A glutamate projected from a β-strand in the middle of the binding site, with hydrophobic side chains and further acidic residues around it. The site belonged to the sulfur carrier protein ThiS of Pediococcus acidilactici, and the binder was an antibody Fv. All structures and effects described here were computed, not determined by experiment.

Target sequence: MAIVNGEENQAADAQNLLAFLKTKYTKIDNLAVELNGEIITSQQMNTTIIQPADHLEIIAFVGGG

Starting Fv: VH: QVQLVQSGAEVKKPGSSVKVSCKASGGSIRDHPVSWVRQAPGQGLEWMGWILAEHGVTNYAQKFQGRVIITADESSNTAYMELNSLKSEDTAVYYCAKMKTRPVYSSGTYTRSGLVIWGQGTMVTVSS VL: DIVLTQTPLSLPVSLGDQASISCRSSQSLDSGRRPAYLHWYLQKPGQSPKLLIYKASNRASGVPDRFSGSGSGTDFTLKISRVEAEDLGVYFCSQYSFRSPQTFGAGTKLELK

Here is the predicted structure of the unmutated complex.
Amino acid sequence: MAIVNGEENQAADAQNLLAFLKTKYTKIDNLAVELNGEIITSQQMNTTIIQPADHLEIIAFVGGG
Amino acid sequence: QVQLVQSGAEVKKPGSSVKVSCKASGGSIRDHPVSWVRQAPGQGLEWMGWILAEHGVTNYAQKFQGRVIITADESSNTAYMELNSLKSEDTAVYYCAKMKTRPVYSSGTYTRSGLVIWGQGTMVTVSS
Amino acid sequence: DIVLTQTPLSLPVSLGDQASISCRSSQSLDSGRRPAYLHWYLQKPGQSPKLLIYKASNRASGVPDRFSGSGSGTDFTLKISRVEAEDLGVYFCSQYSFRSPQTFGAGTKLELK
């Protein structure tokens, strides 16, 4: 299972990263995403498939910025 | 070659604020975090926080939460660190730093290579 | 916060000695497919810190091969096979975290006996 913000997440495995993020967050523009220690750009979200044991870190910025 | 140039030394009174600038040249501040690290005289390195300018996302050390504000101005390619309610213990050299900003090499070579690019440091002295 | 404990804090050497510096983490720095983002810096007197080793074992550009890093999980080591005068200064380990605070070890001063 992928590890999402420190917790195993069965639903994340084999999903497109952007599609997965849209199930969790209403505003993708307010997210900073790191996959296995690598910052993921907005363009990369749509082309990234989450793999088993991937380590995904997500920061949602409240207040728009 | 990416360079970070910081604003000059400052002398401040307790209770005041300081804002240090960090201007990048030869590369953008947008796509990788700009980190702020300080070093009190004769002491070790202390991470204060970072900003990912692309999204305006910040991450602060707990010690500085509520006193530090890290911002970025992409149009001037400059990051800022503001520290409020200064105390004598805040006397230190303040550094901005970032990891590699050039993706010319494979992602495996460039990814999270640690803080490769450091500003020259800004001495902030807090004294009555 | 992840605490990094460096030992020793002071390491007196003669030129040509081997040197070994330990960095222990309060929690594992590896997680799934994410490798440990444990880095080593050297700070020479009057200078900004300089990256030596990133991701536990990778030498930064221009770093001599007498420097090597190793370790995983909670235990990490920096070794210098033959100390030269230019190697003197304070060595810091550091861990990178995205959602948690980044942290540094307290430093190890490499100095002449």

Residues were numbered sequentially along each chain, and those of the antibody carry the label VH or VL. The central glutamate was target E34. Each candidate was compared with the reference, the best design up to that point.

## Candidate 1: three positions in CDR-L1

VL G32→Y/R33→F/Y37→F underperformed the starting design by a wide margin in silico. VL R33 had formed a salt bridge with target D54, VL Y37 had hydrogen-bonded to the backbone of target N36, and VL G32 had grazed target I3 and A53. The candidate could not be placed reliably on the target. Phenylalanine offers neither a charge nor a hydroxyl, and tyrosine needs far more room than glycine, so any of the substitutions could have contributed. The reference was kept.

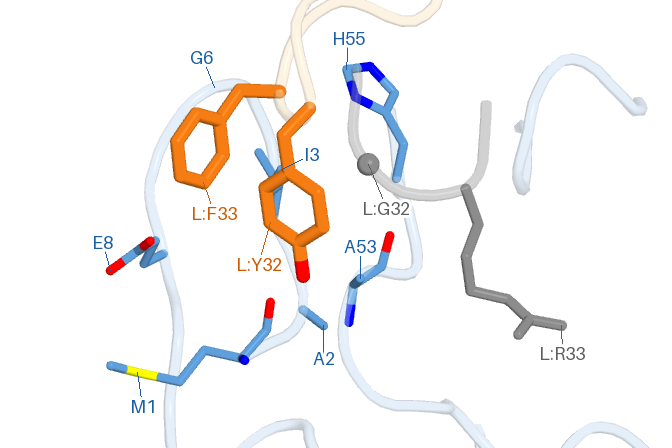
VL R33→F and G32→Y, overlaid on the earlier pose near target I3, A53 and H55, with old side chains gray, new ones orange and target residues blue. In every panel, a dashed line is a polar contact in that particular model; some don't hold up in repeat predictions, and the text doesn't count them.

## Candidate 2: CDR-H2 and CDR-L3

VH H55→F/V57→M with VL R99→Y was predicted to impair binding severely. In the reference, VH H55 hydrogen-bonded to the backbone of target D29 and L31, and VH V57 lay against target A32, I59 and F61. VL R99 paired with target E57 and hydrogen-bonded to target N5. No dependable binding mode emerged for the candidate. The lost polar groups offered a plausible cause, although their effects could not be separated.

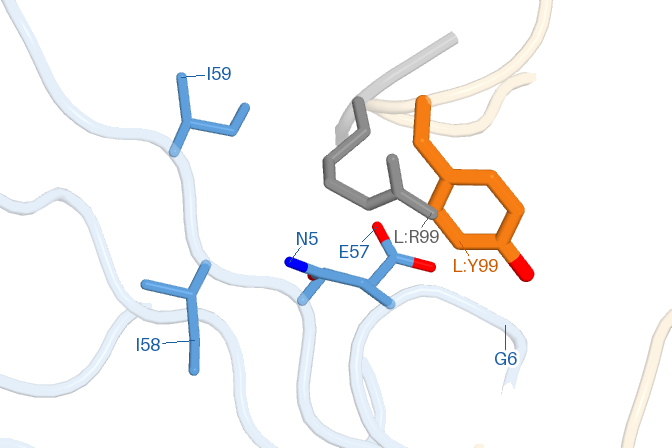
VL R99→Y beside target N5, E57 and I59.

## Candidate 3: shorter VL side chains

In silico, VL R33→S/R34→N/F98→L greatly underperformed the reference. The arginines had formed salt bridges with target D54 and E34, respectively, while VL F98 had covered target A32, V33, E34, I39, E57 and I59. The new complex was too uncertain to interpret, but neutralizing the arginines and shrinking the ring together probably removed much of the fit to this surface.

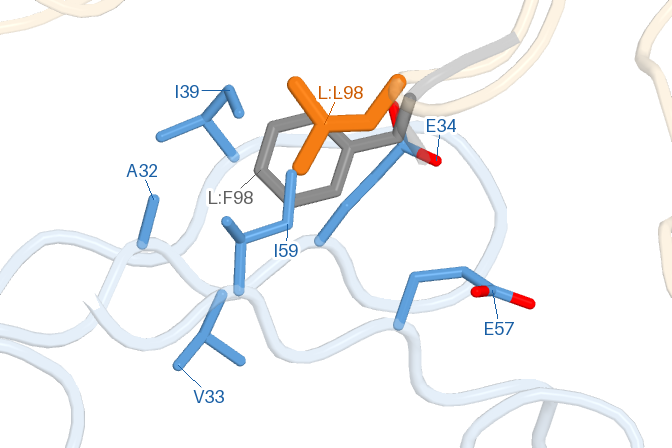
VL F98→L among target A32, V33, E34, I39, E57 and I59.

## Candidate 4: an aspartate in CDR-H1

VH H32→D was predicted to improve binding. Neither histidine nor aspartate made a persistent contact with the target. Elsewhere, VL Y37 gained a hydrogen bond to the backbone of target G37, which suggested a small adjustment of the interface, though the contacts did not show how the substitution caused it. This candidate became the reference.

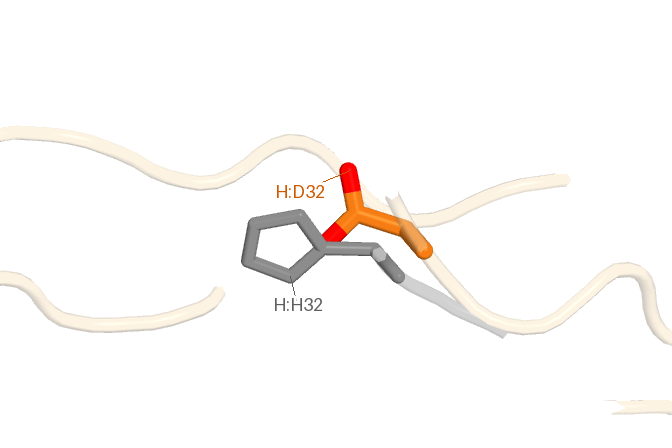
VH H32→D, with no target residue near enough to be drawn.

## Candidate 5: lysine for arginine

VL R99→K underperformed the new reference in silico. Lysine still rested against target N5, E57 and I59, and it found a hydrogen bond to the backbone of target I58. However, the salt bridge with E57 and the hydrogen bonds to the side chain and backbone of N5 were gone. Positive charge alone was apparently insufficient: the broad guanidinium group of arginine can serve several acceptors at once more readily than the compact amine of lysine. Arginine was retained.

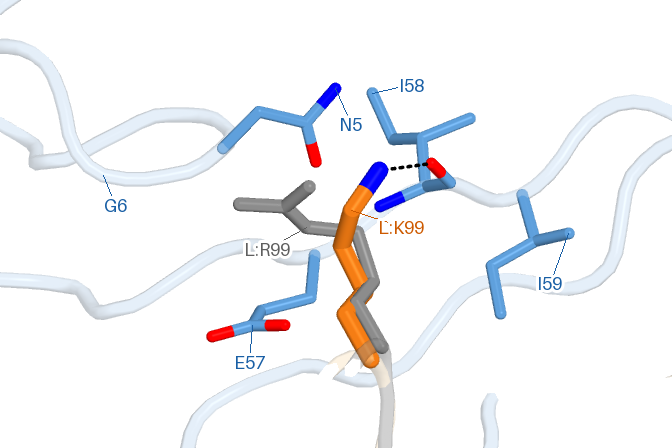
VL R99→K near target N5, E57, I58 and I59.

## Candidate 6: threonine in CDR-L1

A large loss of binding was predicted for VL R34→T. The arginine had formed a salt bridge with target E34 while lying along target N36, G37 and H55. With threonine, the model settled on no convincing arrangement. This single substitution suggested that the position needed reach and positive charge, both of which threonine lacks.

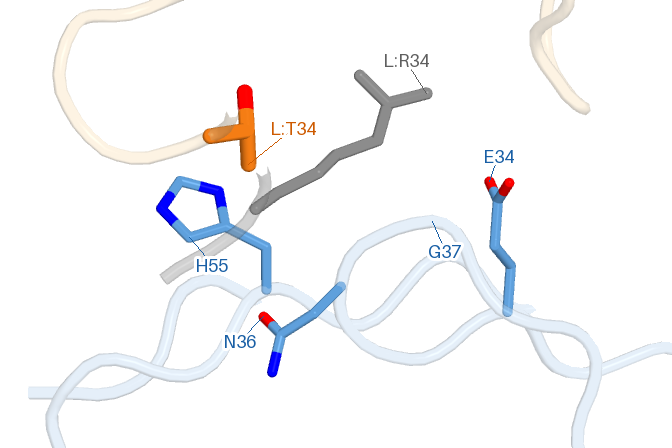
VL R34→T with target E34, N36, G37 and H55.

## Candidate 7: changes in three loops

The combination of VH V57→Y/Y110→Q and VL F98→N heavily underperformed in silico. VH V57 had touched target I59, and VH Y110 had only brushed target E38, whereas VL F98 had spanned the central patch. No trustworthy complex was obtained. A small polar amide seemed poorly suited to the hydrophobic part of that patch, but the VH substitutions may have shared responsibility.

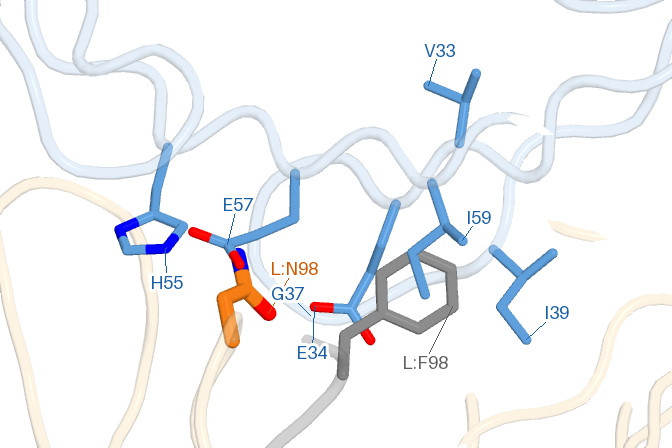
VL F98→N, superimposed on the earlier pose, near target V33, E34, I39, E57 and I59.

## Candidate 8: two VH positions and VL 99

VH P33→M/W50→D with VL R99→L was predicted to impair binding sharply. VH P33 had rested on target I39, while VH W50 had no stable target contact in this reference. The candidate's placement remained unresolved. Leucine could not reproduce the polar bonds of VL R99 to target N5 and E57, and replacing a proline and a bulky tryptophan may also have disturbed the VH loops.

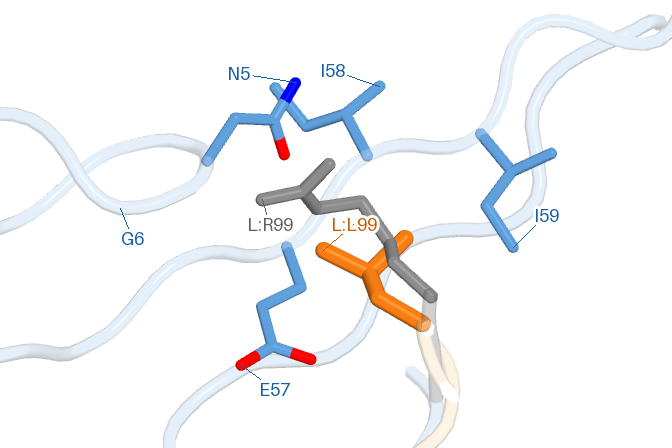
VL R99→L next to target N5, E57 and I59.

## Candidate 9: arginine in CDR-L1

With VL S31→R, the Fv underperformed the reference substantially in silico. Serine had sat against target H55 and hydrogen-bonded to it, whereas the arginine variant gave no reliable structure of the complex. A long side chain probably could not fit where the short hydroxyl had, even on a surface rich in acidic residues.

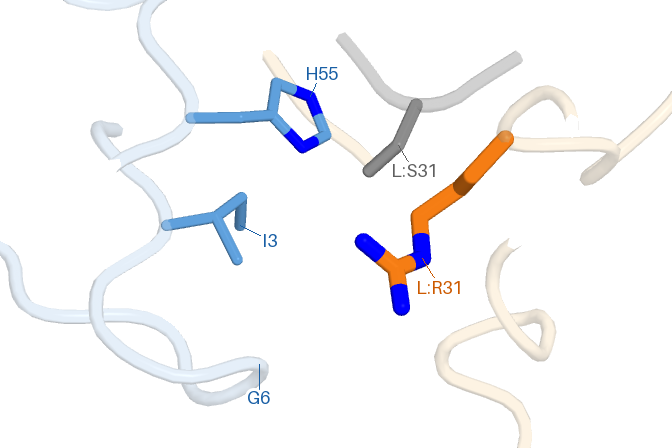
VL S31→R near target I3, G6 and H55.

## Candidate 10: three positions in CDR-H3

VH K100→V/S106→Y/L115→E outperformed the reference in silico. None of these positions touched the target consistently, before or after. Across the interface, VL R33 gained contact with target N36 and a hydrogen bond to the backbone of target P52, while VL Y96 lost its close fit against target E34. An indirect effect through loop shape was possible, but no individual substitution could be credited. All three were carried forward with VH D32 as the new reference.

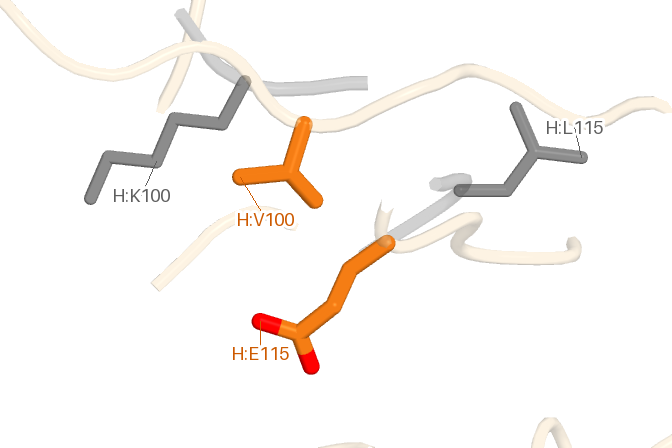
VH K100→V and L115→E, with no target residue close enough to appear.

## Candidate 11: VL charges rearranged

Predicted binding was badly impaired by VL S31→E/R33→K/R99→Y. The original residues had engaged target H55, the target loop from P52 to D54, and target N5 and E57, respectively. The candidate had no well-defined position on the target. It added an acid near an acidic surface and removed both guanidinium groups, and either kind of change could have mattered.

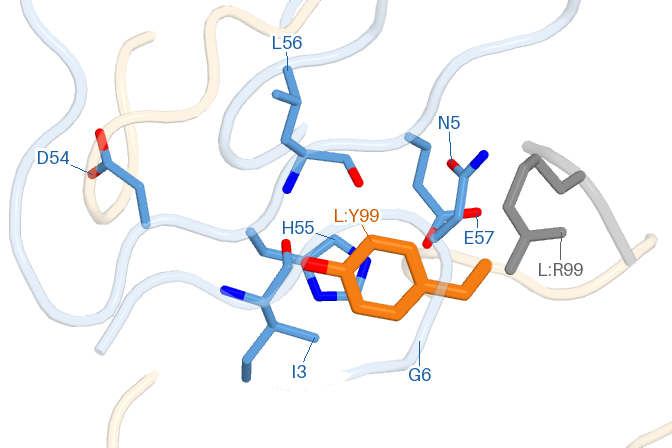
VL R99→Y, placed on the earlier pose, with target N5, D54, H55 and E57.

## Candidate 12: isoleucine, arginine and asparagine

VH L52→I/Y110→R with VL S31→N underperformed in silico. Isoleucine, like leucine, only skimmed target A32 and I39, and VH R110 did not keep the marginal contact that tyrosine had with target E38. VL N31 still touched target H55 but no longer hydrogen-bonded to it, while VL R33 gained contact with target Q51. The missing hydrogen bond was a reasonable explanation, consistent with candidate 9, though it was not tested alone. The reference stood.

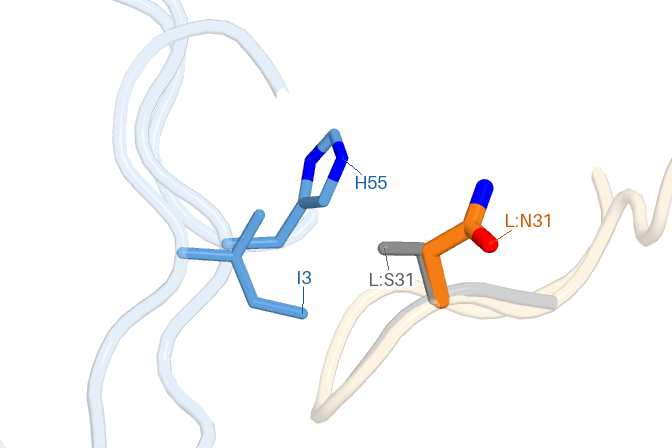
VL S31→N beside target I3 and H55.

## Candidate 13: new bulk and new rings

For VH G56→I with VL R33→Y/Y96→H, the prediction was a major impairment of binding. VH G56 and VL Y96 had been only lightly in touch with target F61 and E34, respectively, but VL R33 had been closely engaged with target N36, P52, A53 and D54. The new interface could not be modelled with confidence. Tyrosine could not preserve the salt bridge to D54, and a branched residue in place of glycine may have strained CDR-H2.

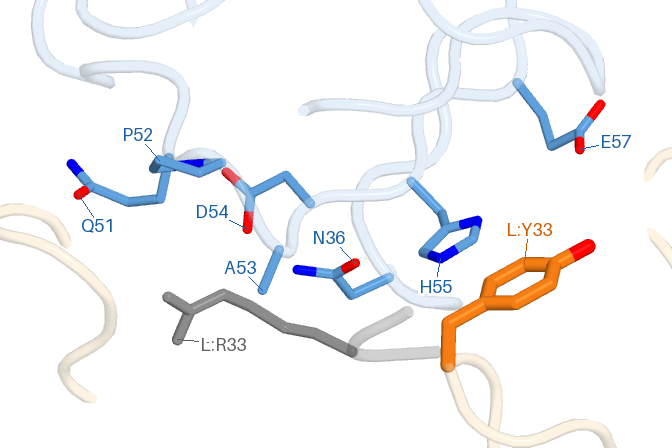
VL R33→Y near target N36, P52, A53 and D54.

## Candidate 14: leucines and a glycine

VH V100→L/S107→G with VL G32→L markedly underperformed the reference in silico. The VH positions remained without lasting target contacts. VL L32 pressed against target A53, which glycine had merely approached, but neighboring VL R33 lost its backbone-to-backbone hydrogen bond with that residue. The added bulk may have displaced the loop, although the VH substitutions could not be excluded as causes.

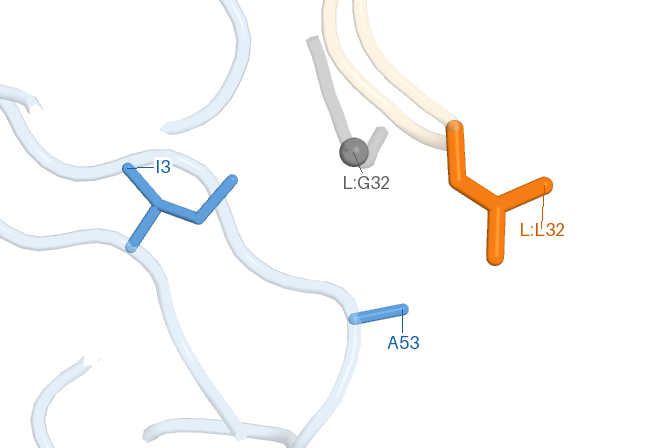
VL G32→L with target I3 and A53.

## Candidate 15: glutamate in CDR-L3

VL F98→E was predicted to impair binding greatly. Glutamate hydrogen-bonded to target H55, but it abandoned target A32, V33, E34, I39 and I59 and brought its negative charge close to target E57. VL R34 also lost its salt bridge with target E34, and VL R33 exchanged its contacts with target N36 and P52 for target Q51. Lost hydrophobic contact and charge repulsion together probably outweighed the new hydrogen bonds. Phenylalanine was retained.

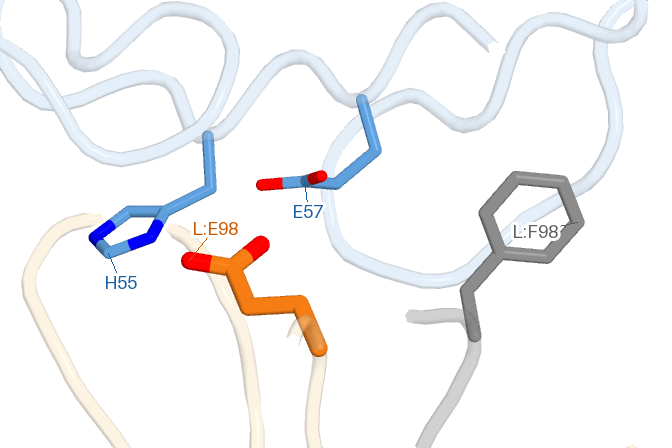
VL F98→E near target H55 and E57, with the old binder overlaid on the new pose.

## What the predictions favored

The best design was candidate 10, carrying VH H32→D/K100→V/S106→Y/L115→E. It far outperformed the starting Fv in silico, and its interface was predicted with moderate confidence.

Final Fv: VH: QVQLVQSGAEVKKPGSSVKVSCKASGGSIRDDPVSWVRQAPGQGLEWMGWILAEHGVTNYAQKFQGRVIITADESSNTAYMELNSLKSEDTAVYYCAKMVTRPVYYSGTYTRSGEVIWGQGTMVTVSS VL: DIVLTQTPLSLPVSLGDQASISCRSSQSLDSGRRPAYLHWYLQKPGQSPKLLIYKASNRASGVPDRFSGSGSGTDFTLKISRVEAEDLGVYFCSQYSFRSPQTFGAGTKLELK

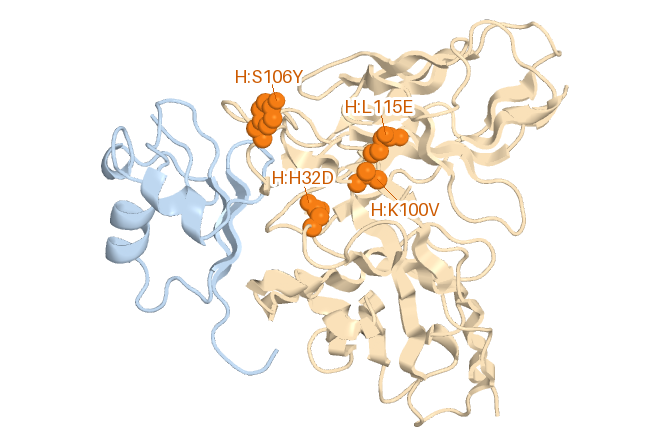
The final complex, with the target pale blue, the binder pale orange and the side chains that differ from the start shown as orange spheres.

The predictions favored arginines facing the target's acids: VL R34 and VH R112 at E34, VL R99 at E57 and N5, and VL R33 at D54. Single substitutions supported this for VL R34 and R99, whereas VL R33 was changed only in combination and VH R112 never. They also favored the hydrophobic ring of VL F98 over target A32, V33, I39 and I59, and a small hydrogen-bonding serine at VL 31 beside target H55. VH P33, W50 and V57 supplied further nonpolar contact, while VH T111 and VL Y37 provided hydrogen bonds.

The models disfavored shortening those VL arginines, even to lysine at VL 99, placing an acid at VL 98 near target E57, and probably adding bulk at VL 31 or 32. The predicted gains came from VH positions without steady target contact, with the residues that carried the interface left intact.